The target was a bacterial DUF1579 domain-containing protein.

Target sequence: MKHSLVSFTRFALVTAVVLLGNSARAEDKEKSKPVELELIKASIGVWDAACEVWPQGRDKESVKLKGVETNRAYGEYWLASDFESEFMGQVSKVHSIVGYDLNQGKLVGKIIDHGPYMATMTGDYDQKAKTITWTTKVKTSSGKPMEQKTTVTLKSADKRLLVLSMLNQNTKKFSEFMRITYTRRK

Starting minibinder sequence: MDIDSFFGLLEKLFEEQKKEAGGNFDKKDFVFDPNSPEFQKFLEDNPFIPIRKIIRAIIEFLQ

Backbone model:
Amino acid sequence: MKHSLVSFTRFALVTAVVLLGNSARAEDKEKSKPVELELIKASIGVWDAACEVWPQGRDKESVKLKGVETNRAYGEYWLASDFESEFMGQVSKVHSIVGYDLNQGKLVGKIIDHGPYMATMTGDYDQKAKTITWTTKVKTSSGKPMEQKTTVTLKSADKRLLVLSMLNQNTKKFSEFMRITYTRRK
Amino acid sequence: MDIDSFFGLLEKLFEEQKKEAGGNFDKKDFVFDPNSPEFQKFLEDNPFIPIRKIIRAIIEFLQ
């Protein structure tokens, strides 16, 4: 009679522990969905780009041009982006893949064009400021390090402001040289 | 196609302006003219170079 009671108690304890452990694990994983996925989803679509550039500084005359950015989802975590602009009769194309890398817990991306170099970038989303900050490290033609920073501010569901800055090697400060106002195409 | 050839163009245009100025001529005095025949030919020879790379190169050159 004592052996039957002990066997029942051991079976009940093992079953309870297994069920509780599995349920807790599943709930914890569901609660970790990154906010950056909503940002990627909100980026999908076709955007008109109004570009303004200051090659000789913000206190000098700007150059203005127009472009189109087409953003498509690749799964839930990635965005394929095609940017096309025209400058003085010439068409410029840039392709990028951006997304949220769960292993790094960061926004990441790669940018290519028809040239022989790829750029890699990492980004952070400040949800309070509604601003993405992308950092890109590249080298100059002389092999000197160059750091580029891009901020994207989400003005509305249909409007974004991109500000492109480059690290000034003399002042050690970032200087803005380009703005893009994105408006979602209807 | 390469941004290195654009730096070569910038150097050429700088030396031409410096020669025309006759002396004390610094990168701060340099004026980039996007309507110049030399730059128009560069764009024709490099039809897909992104504008952000062109502008970045000008800024780097002026440093």
């Amino acid at each position: 009679m004592k052996h039957s009671l002990v066997s029942f108690t051991r079976f009940a304890l093992v079953t309870a522990v297994v069920l509780l452990g599995n349920s807790a694990r599943a709930e914890d994983k569901e609660k970790s969905k990154p906010v950056e996925l909503e940002l990627i989803k909100a980026s999908i679509g076709v955007w008109d780009a109004a570009c303004e550039v200051w090659p000789q500084g913000r206190d000098k005359e700007s150059v203005k041009l127009k472009g189109v950015e087409t953003n498509r989802a690749y799964g839930e975590y990635w965005l394929a982006s095609d940017f096309e602009s025209e400058f003085m009769g010439q068409v410029s194309k840039v392709h990028s893949i951006v997304g949220y890398d769960l292993n790094q817990g960061k926004l990441v991306g790669k940018i290519i064009d028809h040239g022989p170099y790829m750029a890699t970038m990492t980004g952070d989303y400040d949800q309070k400021a509604k601003t993405i900050t992308w950092t890109t490290k590249v080298k100059t033609s002389s092999g000197k390090p160059m750091e580029q920073k891009t901020t994207v501010t989400l003005k509305s569901a249909d409007k974004r402001l991109l500000v492109l800055s480059m690290l000034n090697q003399n002042t050690k400060k970032f200087s803005e040289f380009m703005r893009i106002t994105y408006t979602r195409r209807k | 196609m390469d941004i290195d050839s654009f730096f070569g163009l910038l150097e050429k245009l700088f030396e031409e302006q410096k020669k025309e100025a006759g002396g004390n001529f610094d990168k701060k005095d340099f004026v980039f003219d996007p309507n110049s025949p030399e730059f128009q030919k560069f764009l024709e020879d490099n039809p897909f170079i992104p504008i952000r790379k062109i502008i970045r190169a000008i800024i780097e050159f002026l440093q």

All structures and binding effects described here were computed rather than measured.

## Variant 1

The binder received valine in place of Phe32, serine in place of Asn35, leucine in place of Pro47 and glutamate in place of Phe48. Of these loop residues, only Phe48 had made substantial contact, against the target's His114. The edits were predicted to weaken binding, so the starting design remained the current lead. The variant could not be placed reliably, leaving the cause unclear.

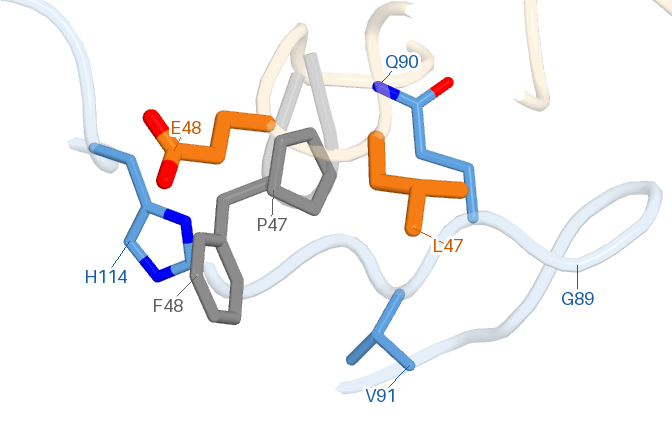
Glutamate in place of Phe48 and leucine in place of Pro47 (old side chains gray, new orange), with target Gln90, Val91 and His114 (blue). Dashes in these pictures mark polar contacts in a single prediction; the description keeps to bonds found in a majority of the models.

## Variant 2

This variant put tyrosine in place of Glu44, which had grazed target Gln90, and arginine in place of Lys53, which had formed a salt bridge with target Asp113. Predicted binding hardly changed, and neither edit was kept. Arginine preserved the positive charge, but the modelled complex was too uncertain to show whether the bridge survived.

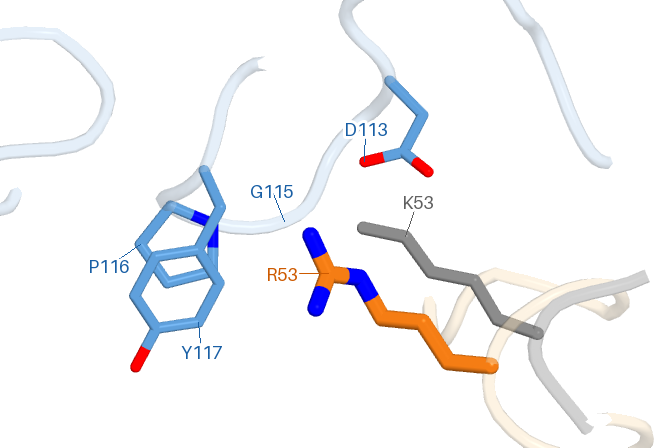
Arginine in place of Lys53, with target Asp113 and Tyr117.

## Variant 3

Helix 2 took threonine in place of Phe39 and valine in place of Leu43, both formerly against target Phe87. Helix 3 took phenylalanine in place of Ile55 and isoleucine in place of Arg56, both formerly against target Phe177. Binding was predicted to stay about level, and the current lead stood. The binder shifted, and its Phe55 reached the target's Val63, Leu65 and Phe87. Losing polar bonds to target Gln148 and Asp113 may have offset that packing.

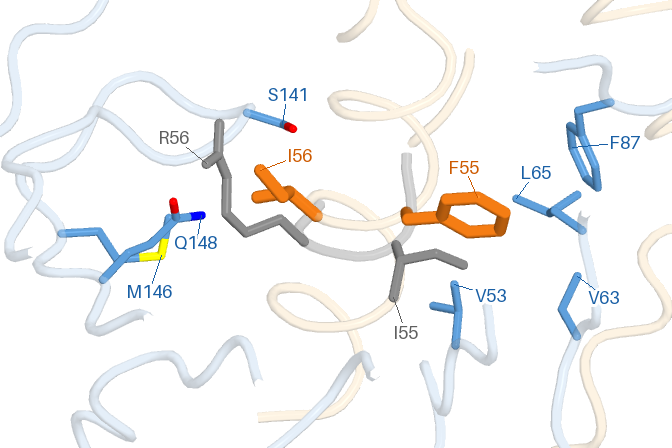
Phenylalanine in place of Ile55 and isoleucine in place of Arg56, with target Val63, Leu65, Phe87 and Met146.

## Variant 4

Phenylalanine in place of Ile55 returned with alanine in place of Ser5, serine in place of Lys28 and lysine in place of Glu44. Only Ile55 had been closely engaged, touching target Val53, Pro55 and Phe177. The set left predicted binding much the same and was dropped. The ring gained target Val63 and Phe87 but lost Phe177, possibly an even trade.

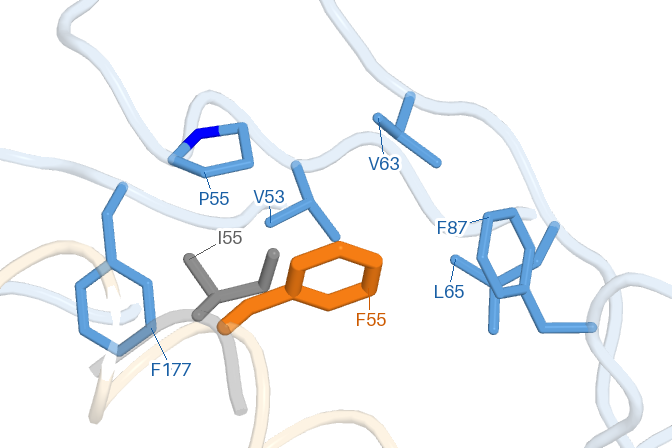
Phenylalanine in place of Ile55, with target Val53, Pro55, Val63, Phe87 and Phe177.

## Variant 5

The edits were isoleucine in place of Val31, which had brushed target Gln56, and arginine in place of Ile59, which had rested on target Pro55, Met166 and Phe177. The pair was predicted to strengthen binding greatly, and this variant became the current lead.

From helix 3, Arg59 kept the old packing and added hydrogen bonds to the target's Ser175 and the backbone of its Trp54 and Glu176. Arginine suits such a site because its long stem can lie on nonpolar groups while its tip donates hydrogen bonds. Ile31 remained peripheral, so Arg59 probably mattered more, although it was not tested alone.

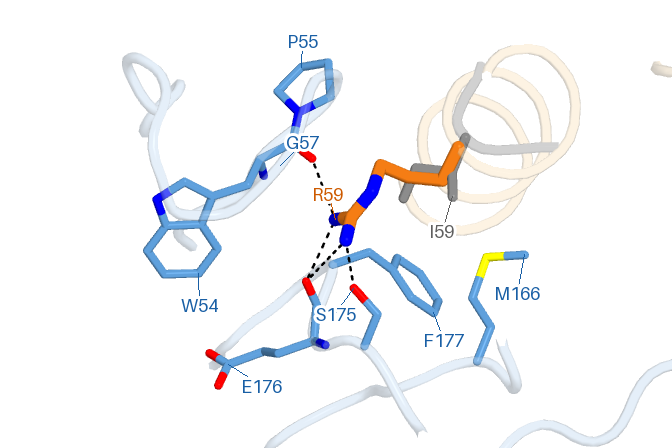
Arginine in place of Ile59, with target Trp54, Pro55, Ser175, Glu176 and Phe177.

## Variant 6

The binder took leucine in place of Lys53, arginine in place of Glu60, phenylalanine in place of Leu62 and leucine in place of Gln63. On the target, the old residues had respectively paired with Asp113, hydrogen-bonded to Ser141, touched Gln56 and touched Asn168. Predicted binding weakened sharply. No dependable arrangement emerged, though removing a salt bridge and reversing a charge were plausible costs.

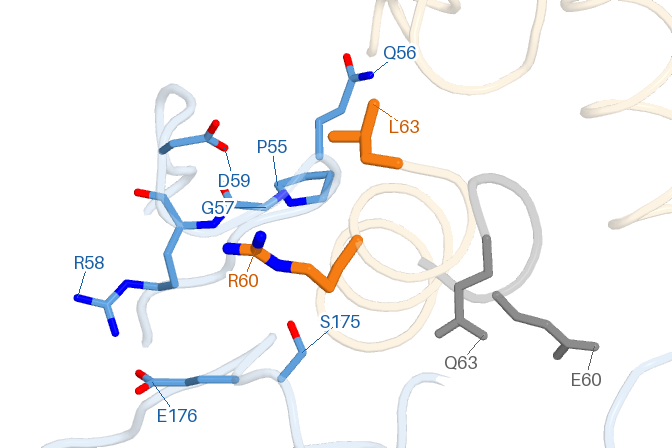
Arginine in place of Glu60 and leucine in place of Gln63, overlaid on the earlier design's pose, with target Gln56, Arg58 and Glu176.

## Variant 7

Two loop edits put phenylalanine in place of Pro34 and glutamate in place of Phe48, which had touched target Met88 and His114 respectively. Helix 3 took methionine in place of Arg52, formerly against target Val94 and Leu164, and phenylalanine in place of Ile55, formerly against target Val53, Pro55 and Phe177. Together they were predicted to strengthen binding, and all four entered the current lead.

The binder repositioned, with Phe34 on target Pro55, Val63 and Phe87, and Met52 on target Val53, Leu65 and Met178. Phe55 added target Val63, Leu65 and Phe87 without giving up Phe177. Since this ring had brought no net gain in two earlier combinations, the benefit may have come from several nonpolar side chains covering the patch together.

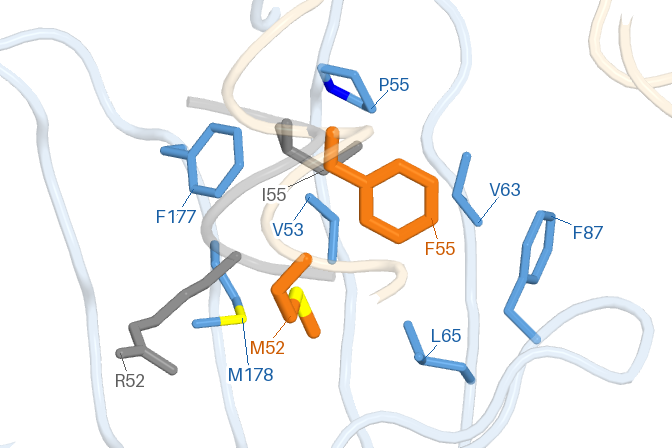
Phenylalanine in place of Ile55 and methionine in place of Arg52, with target Val53, Leu65, Phe87, Phe177 and Met178.

## Variant 8

This variant combined glutamine in place of Phe7, asparagine in place of Phe32, proline in place of Phe39 and glutamine in place of Arg59. The phenylalanines had met target Ser141, Gln56 and, faintly, Met88, while Arg59 had bonded to the target backbone at Trp54, Pro55 and Glu176. The combination was predicted to weaken binding severely. Gln59 retained some packing but lost those bonds, probably for lack of reach. Proline may also have disturbed helix 2.

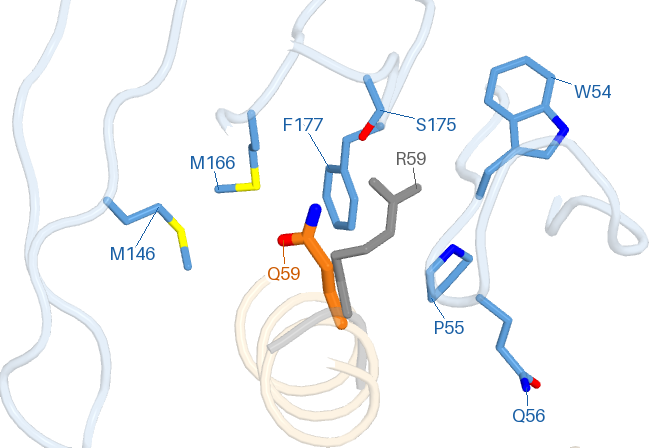
Glutamine in place of Arg59, with target Trp54, Pro55, Met166 and Phe177.

## Variant 9

Helix 3 received tyrosine in place of Phe55, tryptophan in place of Arg56 and asparagine in place of Leu62. The originals had respectively covered the target's nonpolar patch, hydrogen-bonded to its Gln148 and touched its Gln56. Much weaker binding was predicted. The contacts did not readily explain this, since Tyr55 kept the same partners and Trp56 gained some. Burying a hydroxyl or crowding the binder's Arg59, which left target Met166, may have been costly.

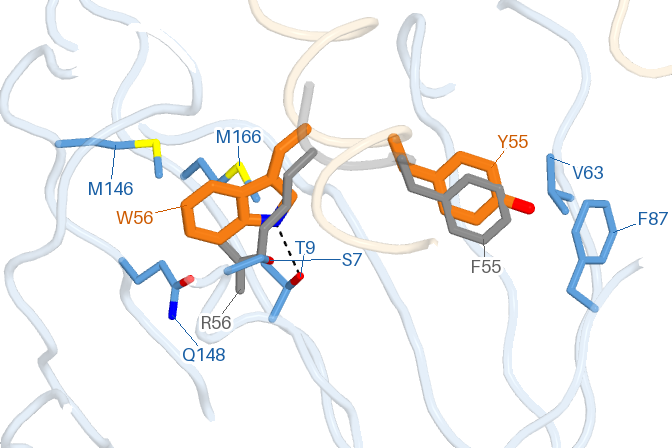
Tryptophan in place of Arg56 and tyrosine in place of Phe55, with target Val63, Phe87, Gln148 and Met166.

## Variant 10

Next came glutamine in place of Phe32, isoleucine in place of Leu43, tyrosine in place of Pro47 and methionine in place of Ile58. Phe32 had bonded through its backbone to target Gln56, Leu43 had lain against target Met88 and Gln90, Pro47 had skimmed that Gln90, and Ile58 had touched target Pro55. These edits were predicted to weaken binding greatly. Met58 held its contact, but Gln32 lost the bond and Ile43 disengaged, suggesting that support from outside helix 3 mattered.

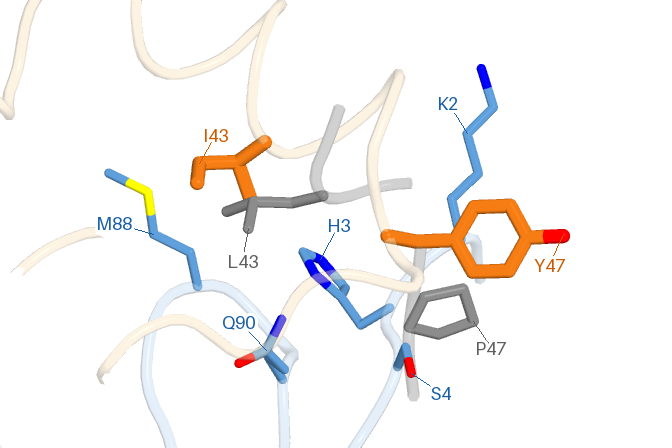
Isoleucine in place of Leu43 and tyrosine in place of Pro47, with target Met88 and Gln90.

## Variant 11

Leucine went in place of each of Phe32, Pro47 and Pro50. The first two had met target Gln56 and, lightly, Gln90, while Pro50 had sat against target Ser92, Asp113 and His114. Binding was predicted to weaken. Leu50 lost target His114, and the binder's Asn46 lost its backbone bond to target Gln90. Removing two rigid prolines may have loosened the loop.

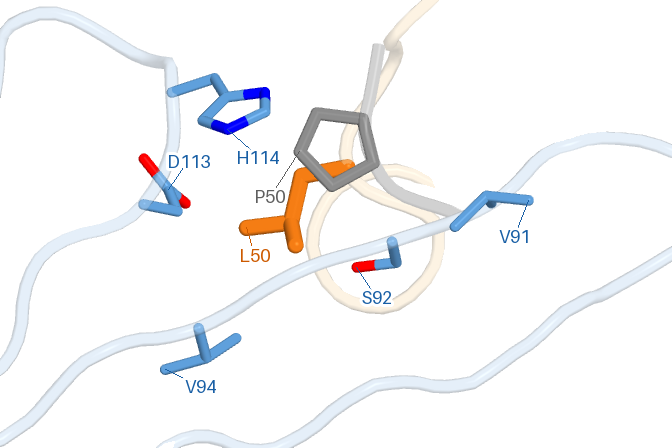
Leucine in place of Pro50, with target Ser92, Asp113 and His114.

## Variant 12

Three starting residues returned: arginine in place of Met52, isoleucine in place of Phe55 and isoleucine in place of Arg59. Met52 and Phe55 had shared the target's Val53 and Leu65, while Arg59 had bonded to its backbone. The reversal was predicted to weaken binding by a wide margin. Arg52 formed a salt bridge with target Asp113, apparently too little to repay the lost packing and hydrogen bonds.

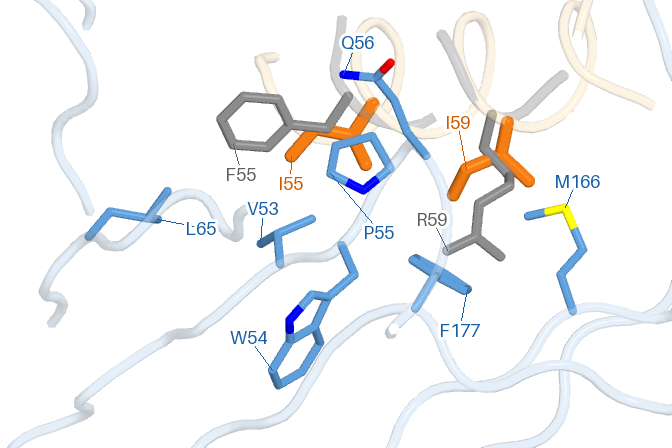
Isoleucine in place of both Arg59 and Phe55, with target Val53, Trp54, Pro55 and Phe177.

## Variant 13

The binder took lysine in place of Gln40, glutamate in place of Arg56 and valine in place of Leu62. Arg56 had contacted target Gln148 and Phe177, while Gln40 and Leu62 had touched target Met88 and Gln56 respectively. The trio was predicted to strengthen binding and was carried into the current lead.

Lys40 and Val62 kept the same partners, and Glu56 made only glancing contacts. Elsewhere, the binder's Ile51 gained packing against target Val91 and Ser92 and a backbone hydrogen bond with Val91. The benefit may therefore have been indirect, through a closer fit along that strand.

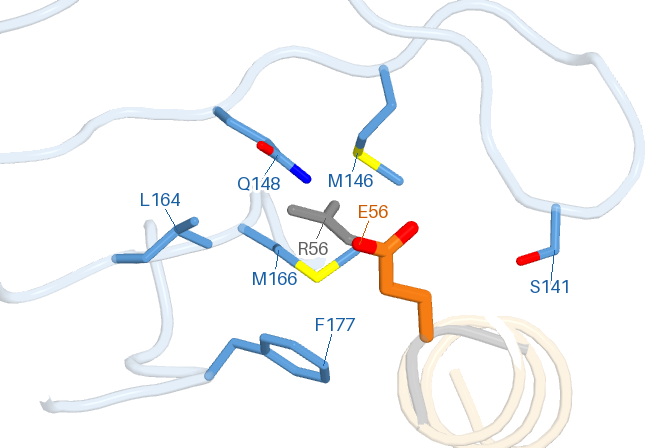
Glutamate in place of Arg56, with target Ser141, Gln148 and Phe177.

## Variant 14

This variant put methionine in place of Glu56, which had scarcely met the target, and aspartate in place of Arg59, which had bonded to its backbone. The pair was predicted to weaken binding. Met56 gained packing against target Met166 and Phe177, but Asp59 lost arginine's side-chain hydrogen bonds. That was the likelier cost, as a carboxylate cannot donate to backbone carbonyls.

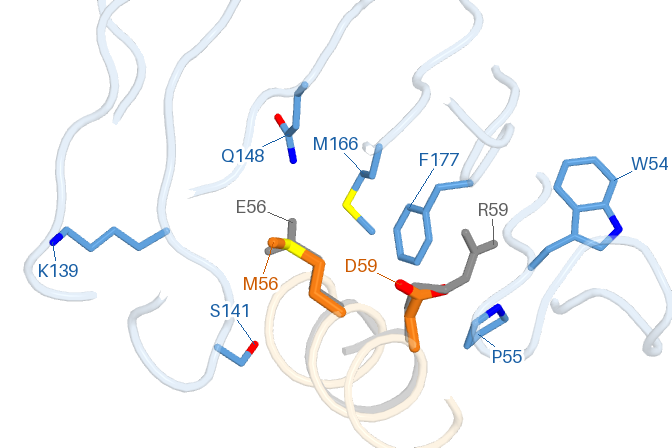
Aspartate in place of Arg59 and methionine in place of Glu56, with target Trp54, Pro55, Met166 and Phe177.

## Variant 15

The edits were glutamine in place of both Pro47 and Pro50, threonine in place of Met52 and alanine in place of Val62. Pro47 had been marginal, but Pro50 had touched target Ser92, His114 and Gly115, Met52 target Leu65, Ser92 and Met178, and Val62 target Gln56. Predicted binding weakened. Gln50 added hydrogen bonds to target Ser92 and Lys93, but the shorter Thr52 and Ala62 gave up packing, which probably outweighed them.

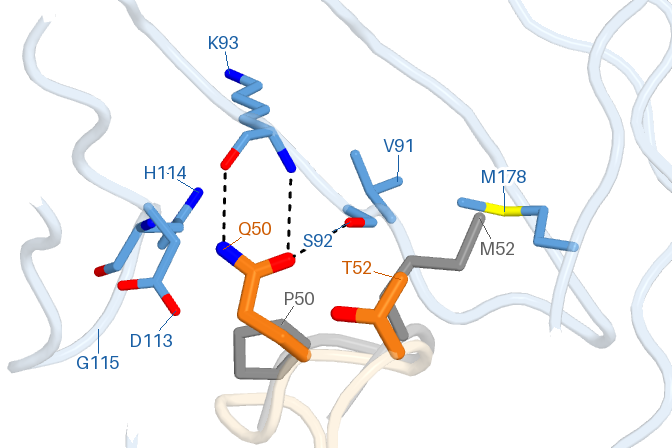
Glutamine in place of Pro50 and threonine in place of Met52, with target Ser92, Lys93 and Met178.

## Variant 16

Tyrosine went in place of Ile51, Ala57 and Glu60, and glycine in place of Arg59. Ala57 had only grazed the target, whereas Ile51 had hydrogen-bonded to its Val91 and Ser92, Glu60 to its Thr140 through Ser142, and Arg59 to its backbone. The changes were predicted to weaken binding heavily. Tyr51 found a bond to target Ser85, but Gly59 and Tyr60 lost both side-chain bonding networks, a likely cause. Glycine may also have destabilized the helix.

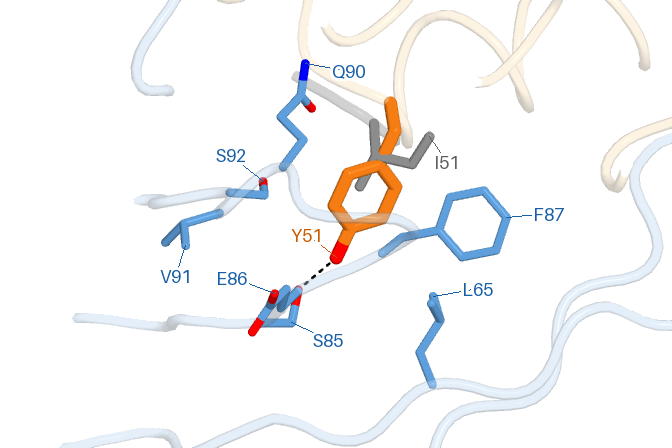
Tyrosine in place of Ile51, with target Leu65, Ser85, Phe87 and Gln90.

## Variant 17

Helix 3 took tyrosine in place of Met52, methionine in place of Lys53 and isoleucine in place of Phe55. Met52 and Phe55 had covered the nonpolar patch, and Lys53 had leaned on target Tyr117. A large weakening of binding was predicted. Tyr52 instead met target Gln148 and Met166, Met53 left Tyr117, and Ile55 held only target Pro55 and Phe177. Poorer coverage of the patch probably contributed.

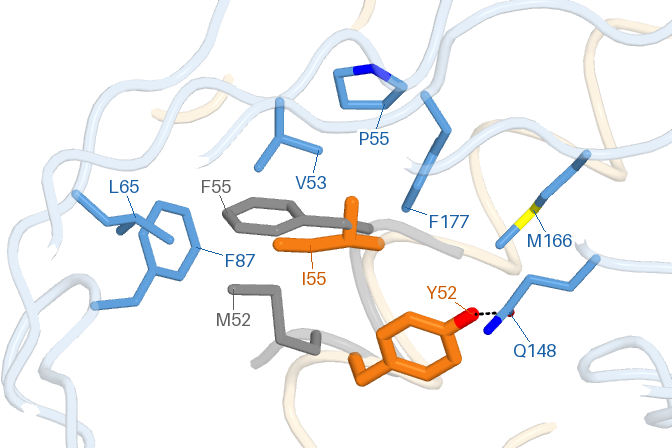
Isoleucine in place of Phe55 and tyrosine in place of Met52, with target Pro55, Leu65, Phe87 and Gln148.

## What the predictions favored

Variant 13 was the best design overall, with far stronger predicted binding than the start. It also carried the edits of variants 5 and 7.

Final sequence: MDIDSFFGLLEKLFEEQKKEAGGNFDKKDFIFDFNSPEFKKFLEDNPEIPIMKIFEAIREFVQ

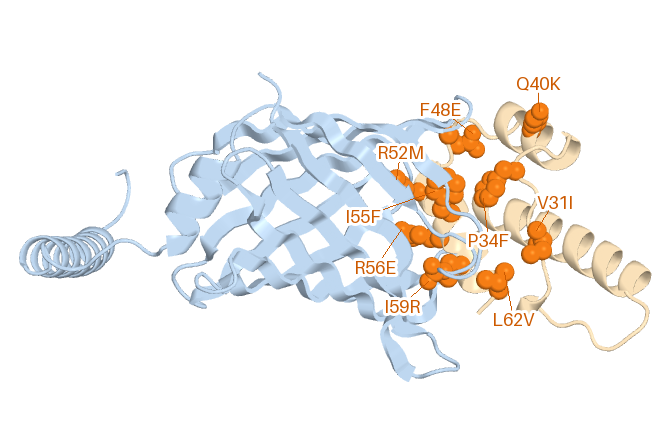
The final complex, with the target pale blue, the binder pale orange and side chains that differ from the start as orange spheres.

The predictions favored an interface built on the binder's helix 3. Arginine at 59 combined packing with hydrogen bonds to the target backbone at Trp54, Pro55 and Glu176, and every variant that replaced it fared worse. Phenylalanine at 55, methionine at 52 and a loop phenylalanine at 34 jointly covered the target's nonpolar Val53, Pro55, Val63, Leu65 and Phe87. Around them, isoleucine at 51 lay along target Gln90 to Ser92, glutamate at 60 bonded to target Thr140 through Ser142, and Leu43 and Pro50 gave support.

The predictions disfavored variants with shorter or acidic residues at 59, smaller or more polar residues on the nonpolar patch, or replacements for the loop prolines at 47 and 50. Extra packing at 56 never came with a gain. Because edits were always made in groups, each of these preferences remained an inference.